Mutating a minibinder against a Kocuria alpha/beta fold hydrolase

The surface covered by the binder lay along the edge of a beta sheet in the target, an alpha/beta fold hydrolase from Kocuria. It offered a strand with backbone free for pairing, a largely hydrophobic sheet face, and a rim of helices and loops bearing charged side chains.

Target sequence: MGGSVRILDAGSGPVIVCCSGVASTLWDWLPVVERLRRDHRVIVYDRPGYAPGDRVSEQLPDLNAEADRFAAVLAACGVREPVTAVGHSFGGAVVEVAARVHPERIRHLVLLDASVPSAEGADPAHDDAATARRFRRFTLPLARSRAAGAVWRVVGPVVAGRLVPGRGRLMRTWPQLREDLASPNFLMGSLRELAGYVACMNRLRELAAHTPLDPELDVLVVAANGRLPRIGTTRWVRHVLARATYLSREAPVHTIVLPRSGHFVMVDHPSGSPR

Starting binder, 94 residues: MLSIEIEGNELIINGIRIQLDDSEFSRRLIKKMFRHAKRVKDSIRDGEVREIRDEEENLDYYVSREGDLLIVRAYEDGELVSLYQENVDDDDDD

Here is the predicted structure of the unmutated complex.
């Protein structure tokens, strides 16, 4: 297991741990941390490959390893009590796995617009081994090129900043976020996780079939229903709702669909007045 | 059981604060969904659906009981814009 984990640990009281999705670092959580630390101890950490200077693995993501990292972060912070685990997007899949394989560590599970396996079962067109070979052979060498890294350092923060509403403002407040987004490993880590996404969803479906949630776990599922007015439910929202129904058979679940909300719900709005 | 509150522009779920978008619409809608759920929770039966019309906001709320789930659906012009659901525990005698 070598290597360090970048962690933000702020506030005091009941512990909340935040787990980021694809193409996100702990700085995206700062609006949430600033509000929650008044009443809670808030811990946010970077998943593998996203902190500046991190090496990016040649192997595609493994949700069990990610869940073990979650538990290791708790141990490193000296947290012994069960926590509230908050996962955004792909981080939602990570904390769901953590709740299934480390049930003693989590009392409340919060899934913020989380990545979920299809209710219809495994995608029959998907081949995990072929995807891993394509990643190692083509995607990774391209992403590691010095030319690609140099280009990304210049255009990456602009591109990554514009993909997430509100992130540009956050970058101005916290220059460290811009530095993270400019890092070549941010691009490489993002591509690695996108490549492994379907395989991870298949593994989560398989795990859930025989490793139930603790029936005393409290679960909150939050889905974001787009930022434009009067947009009906998307395919993504329908998948999230189907997952909430699945989970409700195992543990108590509250579900809310946020109207007019973007996918990065923890970044989406600055507090207070316009700037 | 999770506590759910709205304070200013923030949705507070078991102490976790999630900032809603700038729209007063979202705040009012979510607050009304919680109120409708709370009002009917103890009386609604499995398979029952209660419709609540909000003429001011031009919204239709449907509160239903589907097995162990209490579901509030909010529609605007026939399109689902928001949803809240929770588990309902009928069988526990405390």
């Amino acid at each position: 297991m070598g290597g360090s984990v970048r962690i933000l640990d702020a506030g005091s009281g009941p512990v909340i741990v935040c787990c980021s999705g694809v193409a996100s670092t702990l700085w995206d959580w700062l609006p949430v941390v600033e509000r929650l630390r008044r009443d809670h101890r808030v811990i946010v950490y970077d998943r593998p490959g996203y902190a500046p200077g991190d090496r990016v693995s040649e192997q595609l993501p493994d949700l069990n390893a990610e869940a073990d990292r979650f538990a290791a972060v708790l141990a490193a912070c000296g947290v012994r009590e069960p926590v509230t685990a908050v996962g955004h997007s792909f981080g939602g899949a990570v904390v769901e796995v953590a709740a299934r394989v480390h049930p003693e560590r989590i009392r409340h599970l919060v899934l913020l617009d989380a990545s979920v396996p299809s209710a219809e079962g495994a995608d029959p067109a998907h081949d995990d081994a072929a995807t891993a070979r394509r990643f190692r052979r083509f995607t990774l060498p391209l992403a590691r090129s010095r030319a690609a890294g140099a280009v990304w350092r210049v255009v990456g923060p602009v591109v990554a900043g514009r993909l997430v509403p509100g992130r540009g403002r956050l970058m101005r407040t916290w220059p460290q976020l811009r530095e993270d987004l400019a890092s070549p490993n941010f691009l490489m880590g993002s591509l690695r996780e996108l490549a492994g996404y379907v395989a991870c969803m298949n593994r989560l479906r398989e795990l859930a079939a025989h490793t139930p949630l603790d029936p005393e776990l409290d679960v909150l599922v939050v889905a974001a229903n787009g930022r434009l007015p009067r947009i009906g439910t998307t395919r993504w929202v329908r998948h999230v709702l189907a997952r909430a129904t699945y989970l409700s058979r195992e543990a108590p679940v509250h579900t809310i669909v946020l109207p007019r909300s973007g996918h990065f719900v923890m970044v989406d709005h600055p507090s207070g007045s316009p700037r | 059981m999770l506590s759910i509150e709205i304070e200013g522009n923030e949705l507070i779920i078991n102490g976790i604060r999630i900032q809603l978008d700038d729209s007063e619409f979202s705040r009012r809608l979510i607050k009304k969904m919680f109120r409708h759920a709370k009002r009917v929770k103890d009386s609604i039966r499995d398979g029952e659906v209660r419709e609540i019309r909000d003429e001011e906001e031009n919204l239709d709320y449907y509160v239903s009981r589907e097995g162990d789930l209490l579901i509030v659906r909010a529609y605007e012009d026939g399109e689902l814009v928001s949803l809240y659901q929770e588990n309902v525990d009928d069988d526990d005698d405390d």

The binder's last strand paired with target Val253, Thr255 and Val257, while its first strands covered the sheet face. Each variant was compared with the parent sequence, meaning the best binder up to that point. All structures and changes in binding described here were computed, not measured.

The first variant combined p.Leu29Met and p.Glu76Ser. Binder Leu29, in the helix, grazed target Pro259, and binder Glu76, in the sixth strand, just reached target Arg230 and Arg260. Scoring the pair suggested essentially unchanged binding, and the parent sequence was kept. The methionine settled against target Pro259 and the serine only brushed target Arg230, while packing on target Leu36 and Arg260 was lost elsewhere. Small gains and losses may have cancelled.

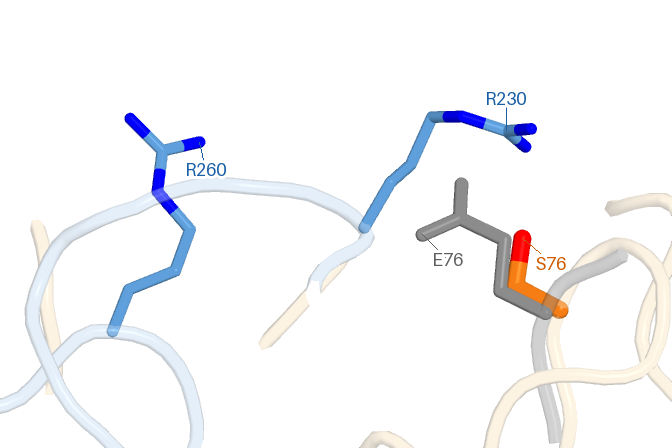
The p.Glu76Ser site, with the old side chain in gray, the new one in orange, and target Arg230 and Arg260 in blue. These views use one predicted model apiece and draw its polar contacts as dashes; the text follows the consensus of the predictions, so the two can differ.

The mutation p.Leu2Phe replaced a leucine in the N-terminal loop that rested on target Asp218 and His254. Against the parent sequence, this variant was probably the stronger binder, and it was carried forward. The phenylalanine kept both contacts and added target His108 and Leu220, so the larger ring presumably covered sheet surface that leucine had filled less well.

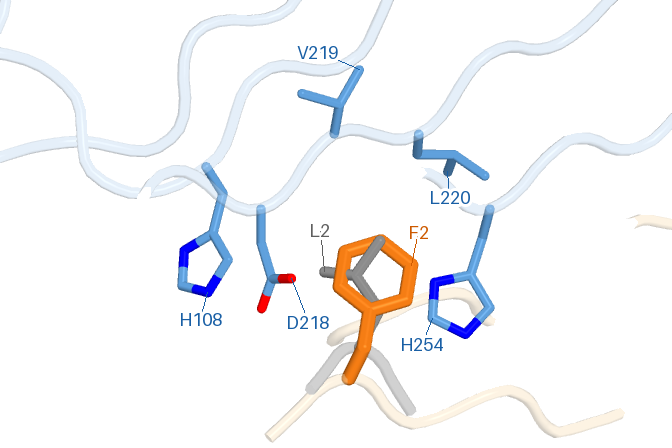
The p.Leu2Phe site with target His108, Asp218, Val219, Leu220 and His254.

Next came p.Gln19Pro, p.Asp21Glu, p.Ile30Leu and p.Val81Ala. In the binder, third-strand Gln19 hydrogen-bonded to target Arg35, loop residue Asp21 sat near the like charge of target Asp268, helical Ile30 lay against target Ile256 and Pro259, and last-strand Val81 made a backbone hydrogen bond to target Asn225. The variant was predicted to bind more strongly and became the parent sequence.

The proline lay against target Arg35, Met266 and His269. The glutamate formed a salt bridge with target Arg227, contacted target Ser261 and His269, and hydrogen-bonded to the backbone of target Gly262. The leucine retained only target Pro259, and the alanine kept the backbone bond. Trading repulsion for a salt bridge through a longer acid is a plausible explanation, but none of these mutations was tested alone.

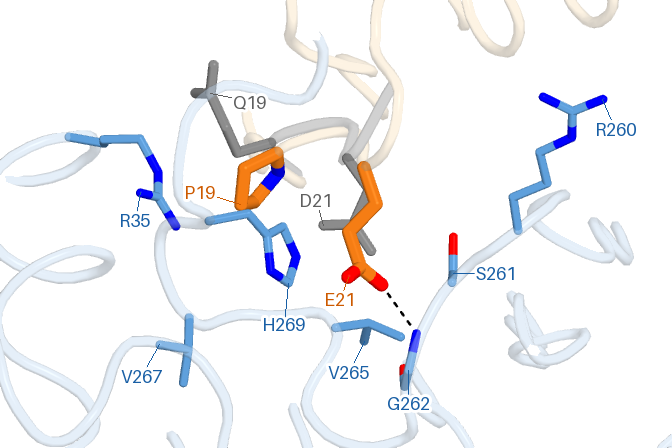
The p.Asp21Glu and p.Gln19Pro sites with nearby target residues, including Arg35, Ser261, Gly262 and His269.

The pair p.Ser26Val and p.Leu80Tyr changed a helical serine that skimmed target Pro259 and a last-strand leucine whose backbone bonded to target Asn225. Scoring pointed to much poorer binding, and both were dropped. The valine made firmer contact with target Pro259, but the tyrosine lost the hydrogen bond and only grazed target Asn225, Leu241 and Val257. Binder Leu11 and Pro19 also lost packing, which suggests a disturbance spreading beyond the mutated sites.

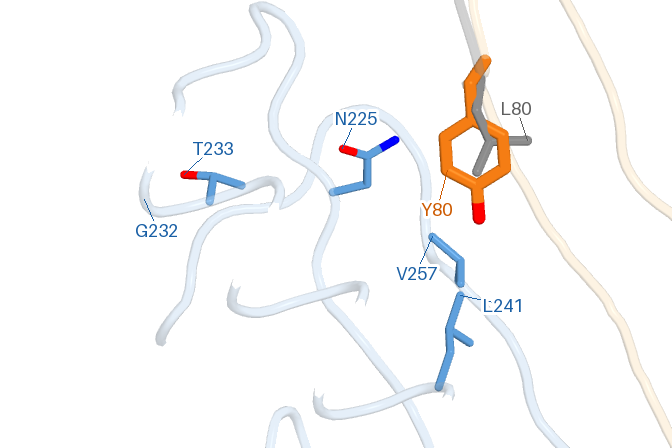
The p.Leu80Tyr site with target Asn225, Gly232, Thr233, Leu241 and Val257.

In p.Glu10Asp with p.Ile16Val, the original second-strand glutamate formed a salt bridge with target Arg35, and the third-strand isoleucine leaned on the target's own Ile16. Relative to the parent sequence, the variant was probably the weaker binder, and it was set aside. Aspartate preserved the salt bridge, whereas valine made only glancing contacts with target Leu36, Thr84, Val86 and Val110. Looser hydrophobic packing may have been responsible, though the shorter acid could have contributed.

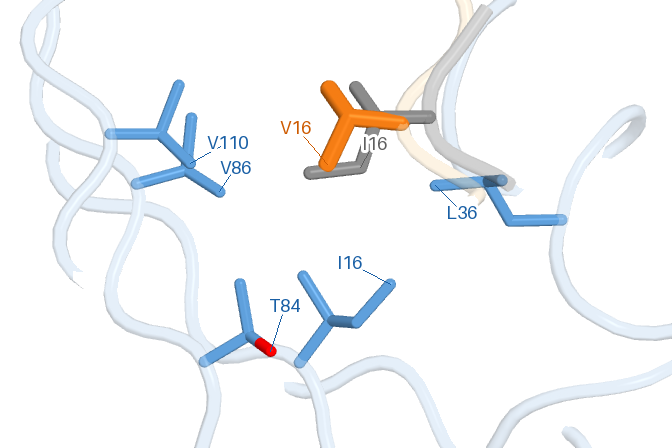
The binder's p.Ile16Val site with target Ile16, Leu36, Thr84, Val86 and Val110.

The mutations p.Phe25Tyr and p.Glu76Gln both involved target Arg260, which lay against the binder's helical Phe25 and now formed a salt bridge with binder Glu76. The variant was modelled as an about equally effective binder, so the parent sequence stood. Tyrosine added contact with target Pro259, glutamine gave up the salt bridge, and the binder's N-terminus gained contacts. These changes may have offset one another.

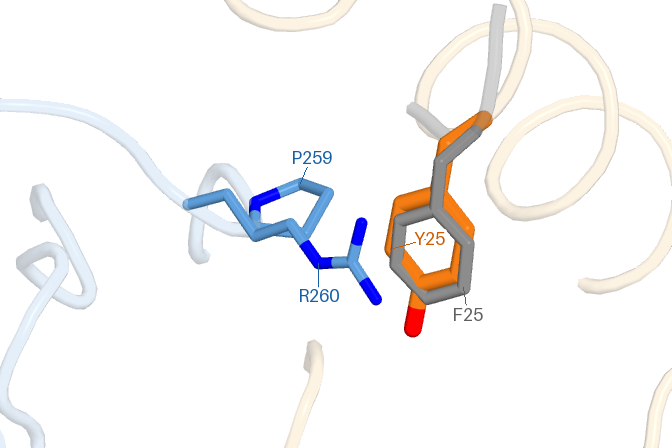
The p.Phe25Tyr site with target Pro259 and Arg260.

In the last strand, p.Ala81Ile and p.Tyr84Leu replaced an alanine bonded through its backbone to target Asn225 and a tyrosine lying across target His254 and Ile256. The calculation suggested poorer binding, and neither was kept. Isoleucine preserved the backbone bond, but leucine scarcely reached target Thr255 and Ile256, and binder Pro19 and Leu80 lost contacts despite gains at the N-terminus. A broad ring probably covers this strand better, although added bulk at binder position 81 could also have mattered.

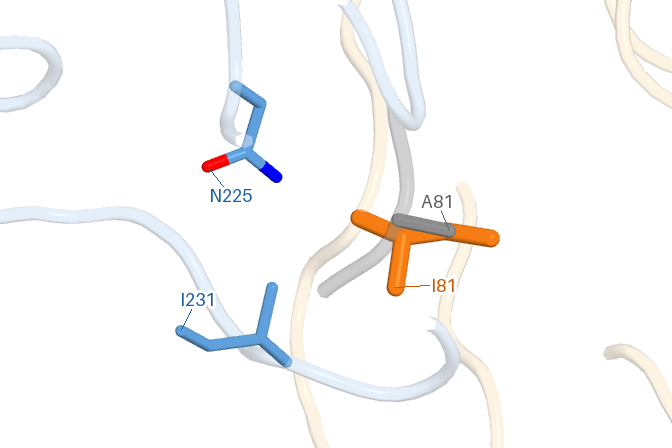
The p.Ala81Ile site with target Asn225 and Ile231.

Another variant carried p.Phe2Leu, p.Pro19Val, p.Glu21Arg and p.Leu80Phe. The old phenylalanine covered target Asp218, Val219, Leu220 and His254, and the proline met target Arg35, Met266 and His269. The glutamate paired with target Arg227, and the leucine backbone bonded to target Asn225. Compared with the parent sequence, this was predicted to be by far the weaker binder, and it was discarded.

Binder Leu2 lost target Val219, and binder Val19 held only target His269. The arginine paired with target Asp268 instead, while binder Phe80 gained packing but lost the backbone bond. The new interactions apparently did not make up for those surrendered.

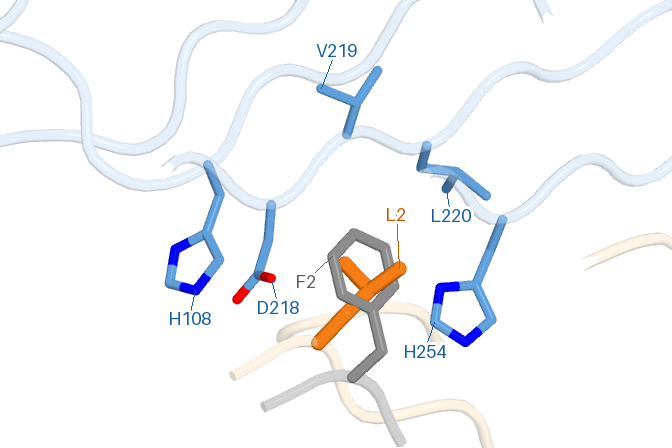
The p.Phe2Leu site with target His108, Asp218, Val219, Leu220 and His254.

The mutations p.Ile12Val and p.Leu83Gln altered a second-strand isoleucine with no persistent target contact and a last-strand leucine that touched target Leu241, Thr255 and Val257. The result was a stronger binder in the prediction, and it became the parent sequence. The valine likewise made no lasting contact. Glutamine kept the packing on target Leu241 and Val257 and the backbone pairing with the latter. Elsewhere, binder Met1, Phe2 and Ile4 gained contacts with target Asp218, His108 and His254, respectively. The contacts at the mutated sites do not explain the improvement.

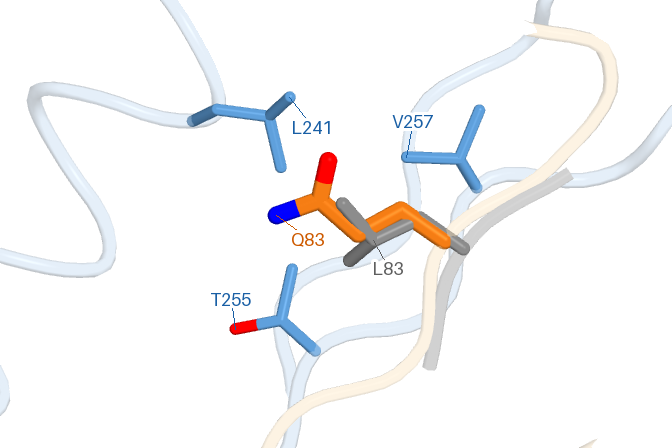
The p.Leu83Gln site with target Leu241, Thr255 and Val257.

Then p.Phe2Tyr, p.Pro19Lys, p.Leu30Ile and p.Leu80Phe were tried together. Binder Phe2 lay among target His108, Val110, Asp218, Val219 and Leu220, and binder Pro19 against target Met266 and His269. The two leucines met target Pro259 and Asn225, respectively. Scoring indicated much poorer binding, and the parent sequence was retained.

Tyrosine rested only on target Asp218 and His254, and lysine merely brushed target Arg35 and Asp268. The isoleucine and the new phenylalanine both added packing, with the backbone bond to target Asn225 intact this time. The more polar side chains at binder positions 2 and 19 may have suited their sites poorly, but their effects cannot be separated from the rest.

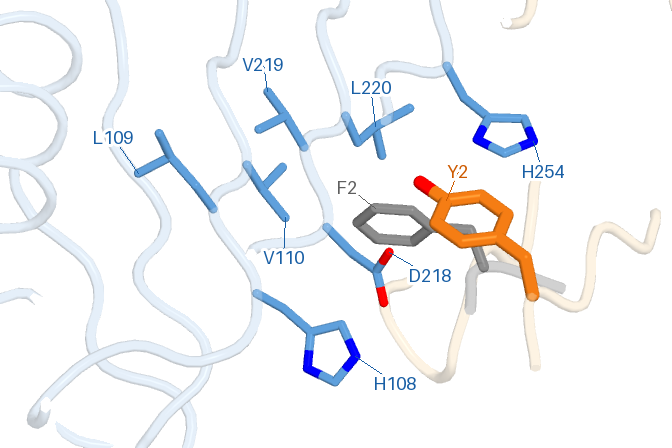
The p.Phe2Tyr site with surrounding target residues, including His108, Val110, Asp218, Leu220 and His254.

The next set was p.Ile4Val, p.Gly15Ser, p.Asp22Lys and p.Phe34Leu. The first-strand isoleucine sat on target His254 and Ile256, and the loop aspartate formed a salt bridge with target Arg260. The loop glycine lightly touched target Leu36 and His40, as the helical phenylalanine did target Ile256. This variant was probably a far weaker binder than the parent sequence and was not adopted.

Valine hardly reached target His254, leucine had no stable contact, and serine changed little. Lysine lost the salt bridge and lay against target Pro270. Thinner packing over the strand and a reversed charge beside an arginine are both plausible causes.

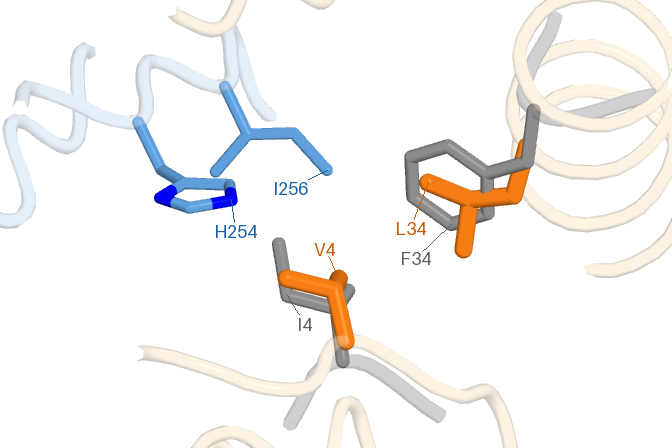
The p.Ile4Val and p.Phe34Leu sites with target His254 and Ile256.

With p.Glu57Asp and p.Asn87Phe, the residues replaced were a loop glutamate without stable target contact and an asparagine at the end of the paired strand. That asparagine hydrogen-bonded to the backbone of target Ser248 and Val253 and touched target Pro252. The variant was computed to be a much weaker binder and was dropped. Neither new residue engaged the target steadily, and binder Tyr84 and Glu86 lost their packing on target His254. A phenyl ring cannot replace an amide's hydrogen bonds, so this end of the strand probably loosened.

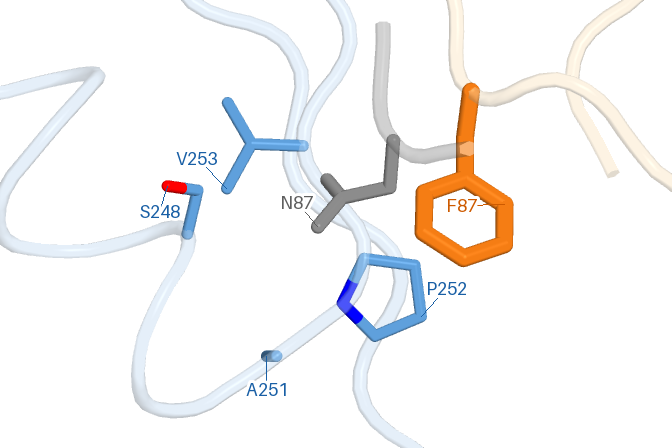
The p.Asn87Phe site with target Ser248, Ala251, Pro252 and Val253.

A further variant joined p.Glu21Pro, p.Ser26Tyr, p.Ala81Leu and p.Gln85Met. The glutamate had paired with target Arg227 and the serine had skimmed target Pro259, while the alanine and glutamine backbones bonded to target Asn225 and Thr255, respectively. Scoring suggested far poorer binding, and the mutations were not kept.

Proline lost the salt bridge, and tyrosine made only slight contacts. The leucine backbone now paired with target Val257 and the methionine backbone with target Val253, its side chain meeting target Ala244, Thr245 and Ser248. The strand appeared to have slipped in register, which may explain why binder Phe2 and Ile4 also lost packing.

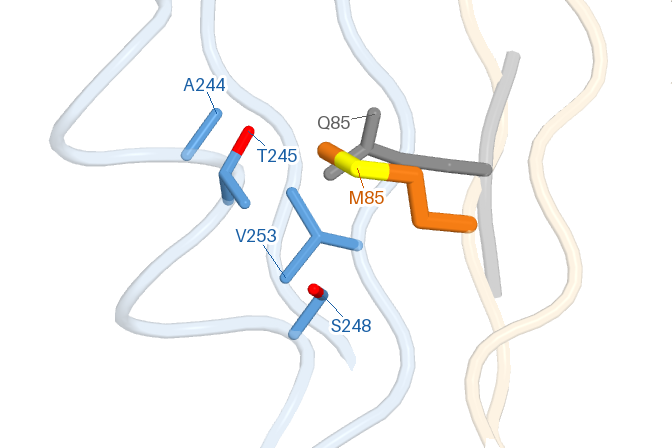
The p.Gln85Met site, with the old binder laid onto the new pose, beside target Ala244, Thr245, Ser248 and Val253.

The single mutation p.Gln83Ser shortened the side chain lying against target Leu241 and Val257. Beside the parent sequence, this variant was expected to bind much more weakly, and it was rejected. Serine kept both backbone pairing and packing with target Val257 but no longer reached target Leu241. Leucine and glutamine had both made that contact, so reach seems to matter more here than polarity.

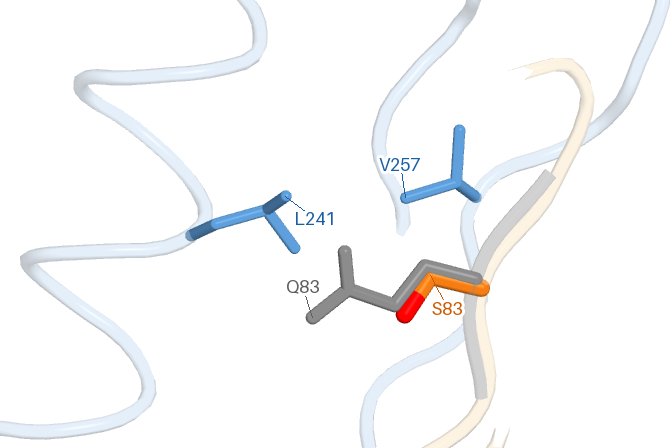
The p.Gln83Ser site with target Leu241 and Val257.

The best design overall carried p.Leu2Phe, p.Ile12Val, p.Gln19Pro, p.Asp21Glu, p.Ile30Leu, p.Val81Ala and p.Leu83Gln. It was predicted to bind far better than the starting binder, with a confidently modelled interface.

Final sequence: MFSIEIEGNELVINGIRIPLEDSEFSRRLLKKMFRHAKRVKDSIRDGEVREIRDEEENLDYYVSREGDLLIVRAYEDGELASQYQENVDDDDDD

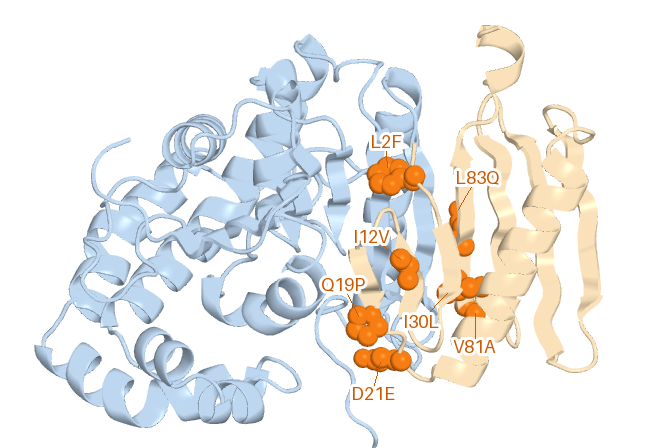
The final complex, with the target in pale blue, the binder in pale orange, and side chains that differ from the start as orange spheres.

For this target, the predictions favor a binder strand paired in register with target Thr255 and Val257. Binder position 83 wants a side chain long enough to reach target Leu241, such as glutamine, and binder position 2 favors phenylalanine over the patch around target Leu220. Single mutations support those two preferences.

The others rest on combined mutations and are less certain. In the binder, the predictions favor Asn87 for its hydrogen bonds to the target backbone, Tyr84 and Ile4 over target His254 and Ile256, and isoleucine at position 16. They also favor binder Pro19 against target Met266 and His269, and acids at binder positions 21 and 22 facing target Arg227 and Arg260. They argue against trimming the side chains that cover the sheet, reversing those charges, or putting aromatic rings at binder positions 80 and 87.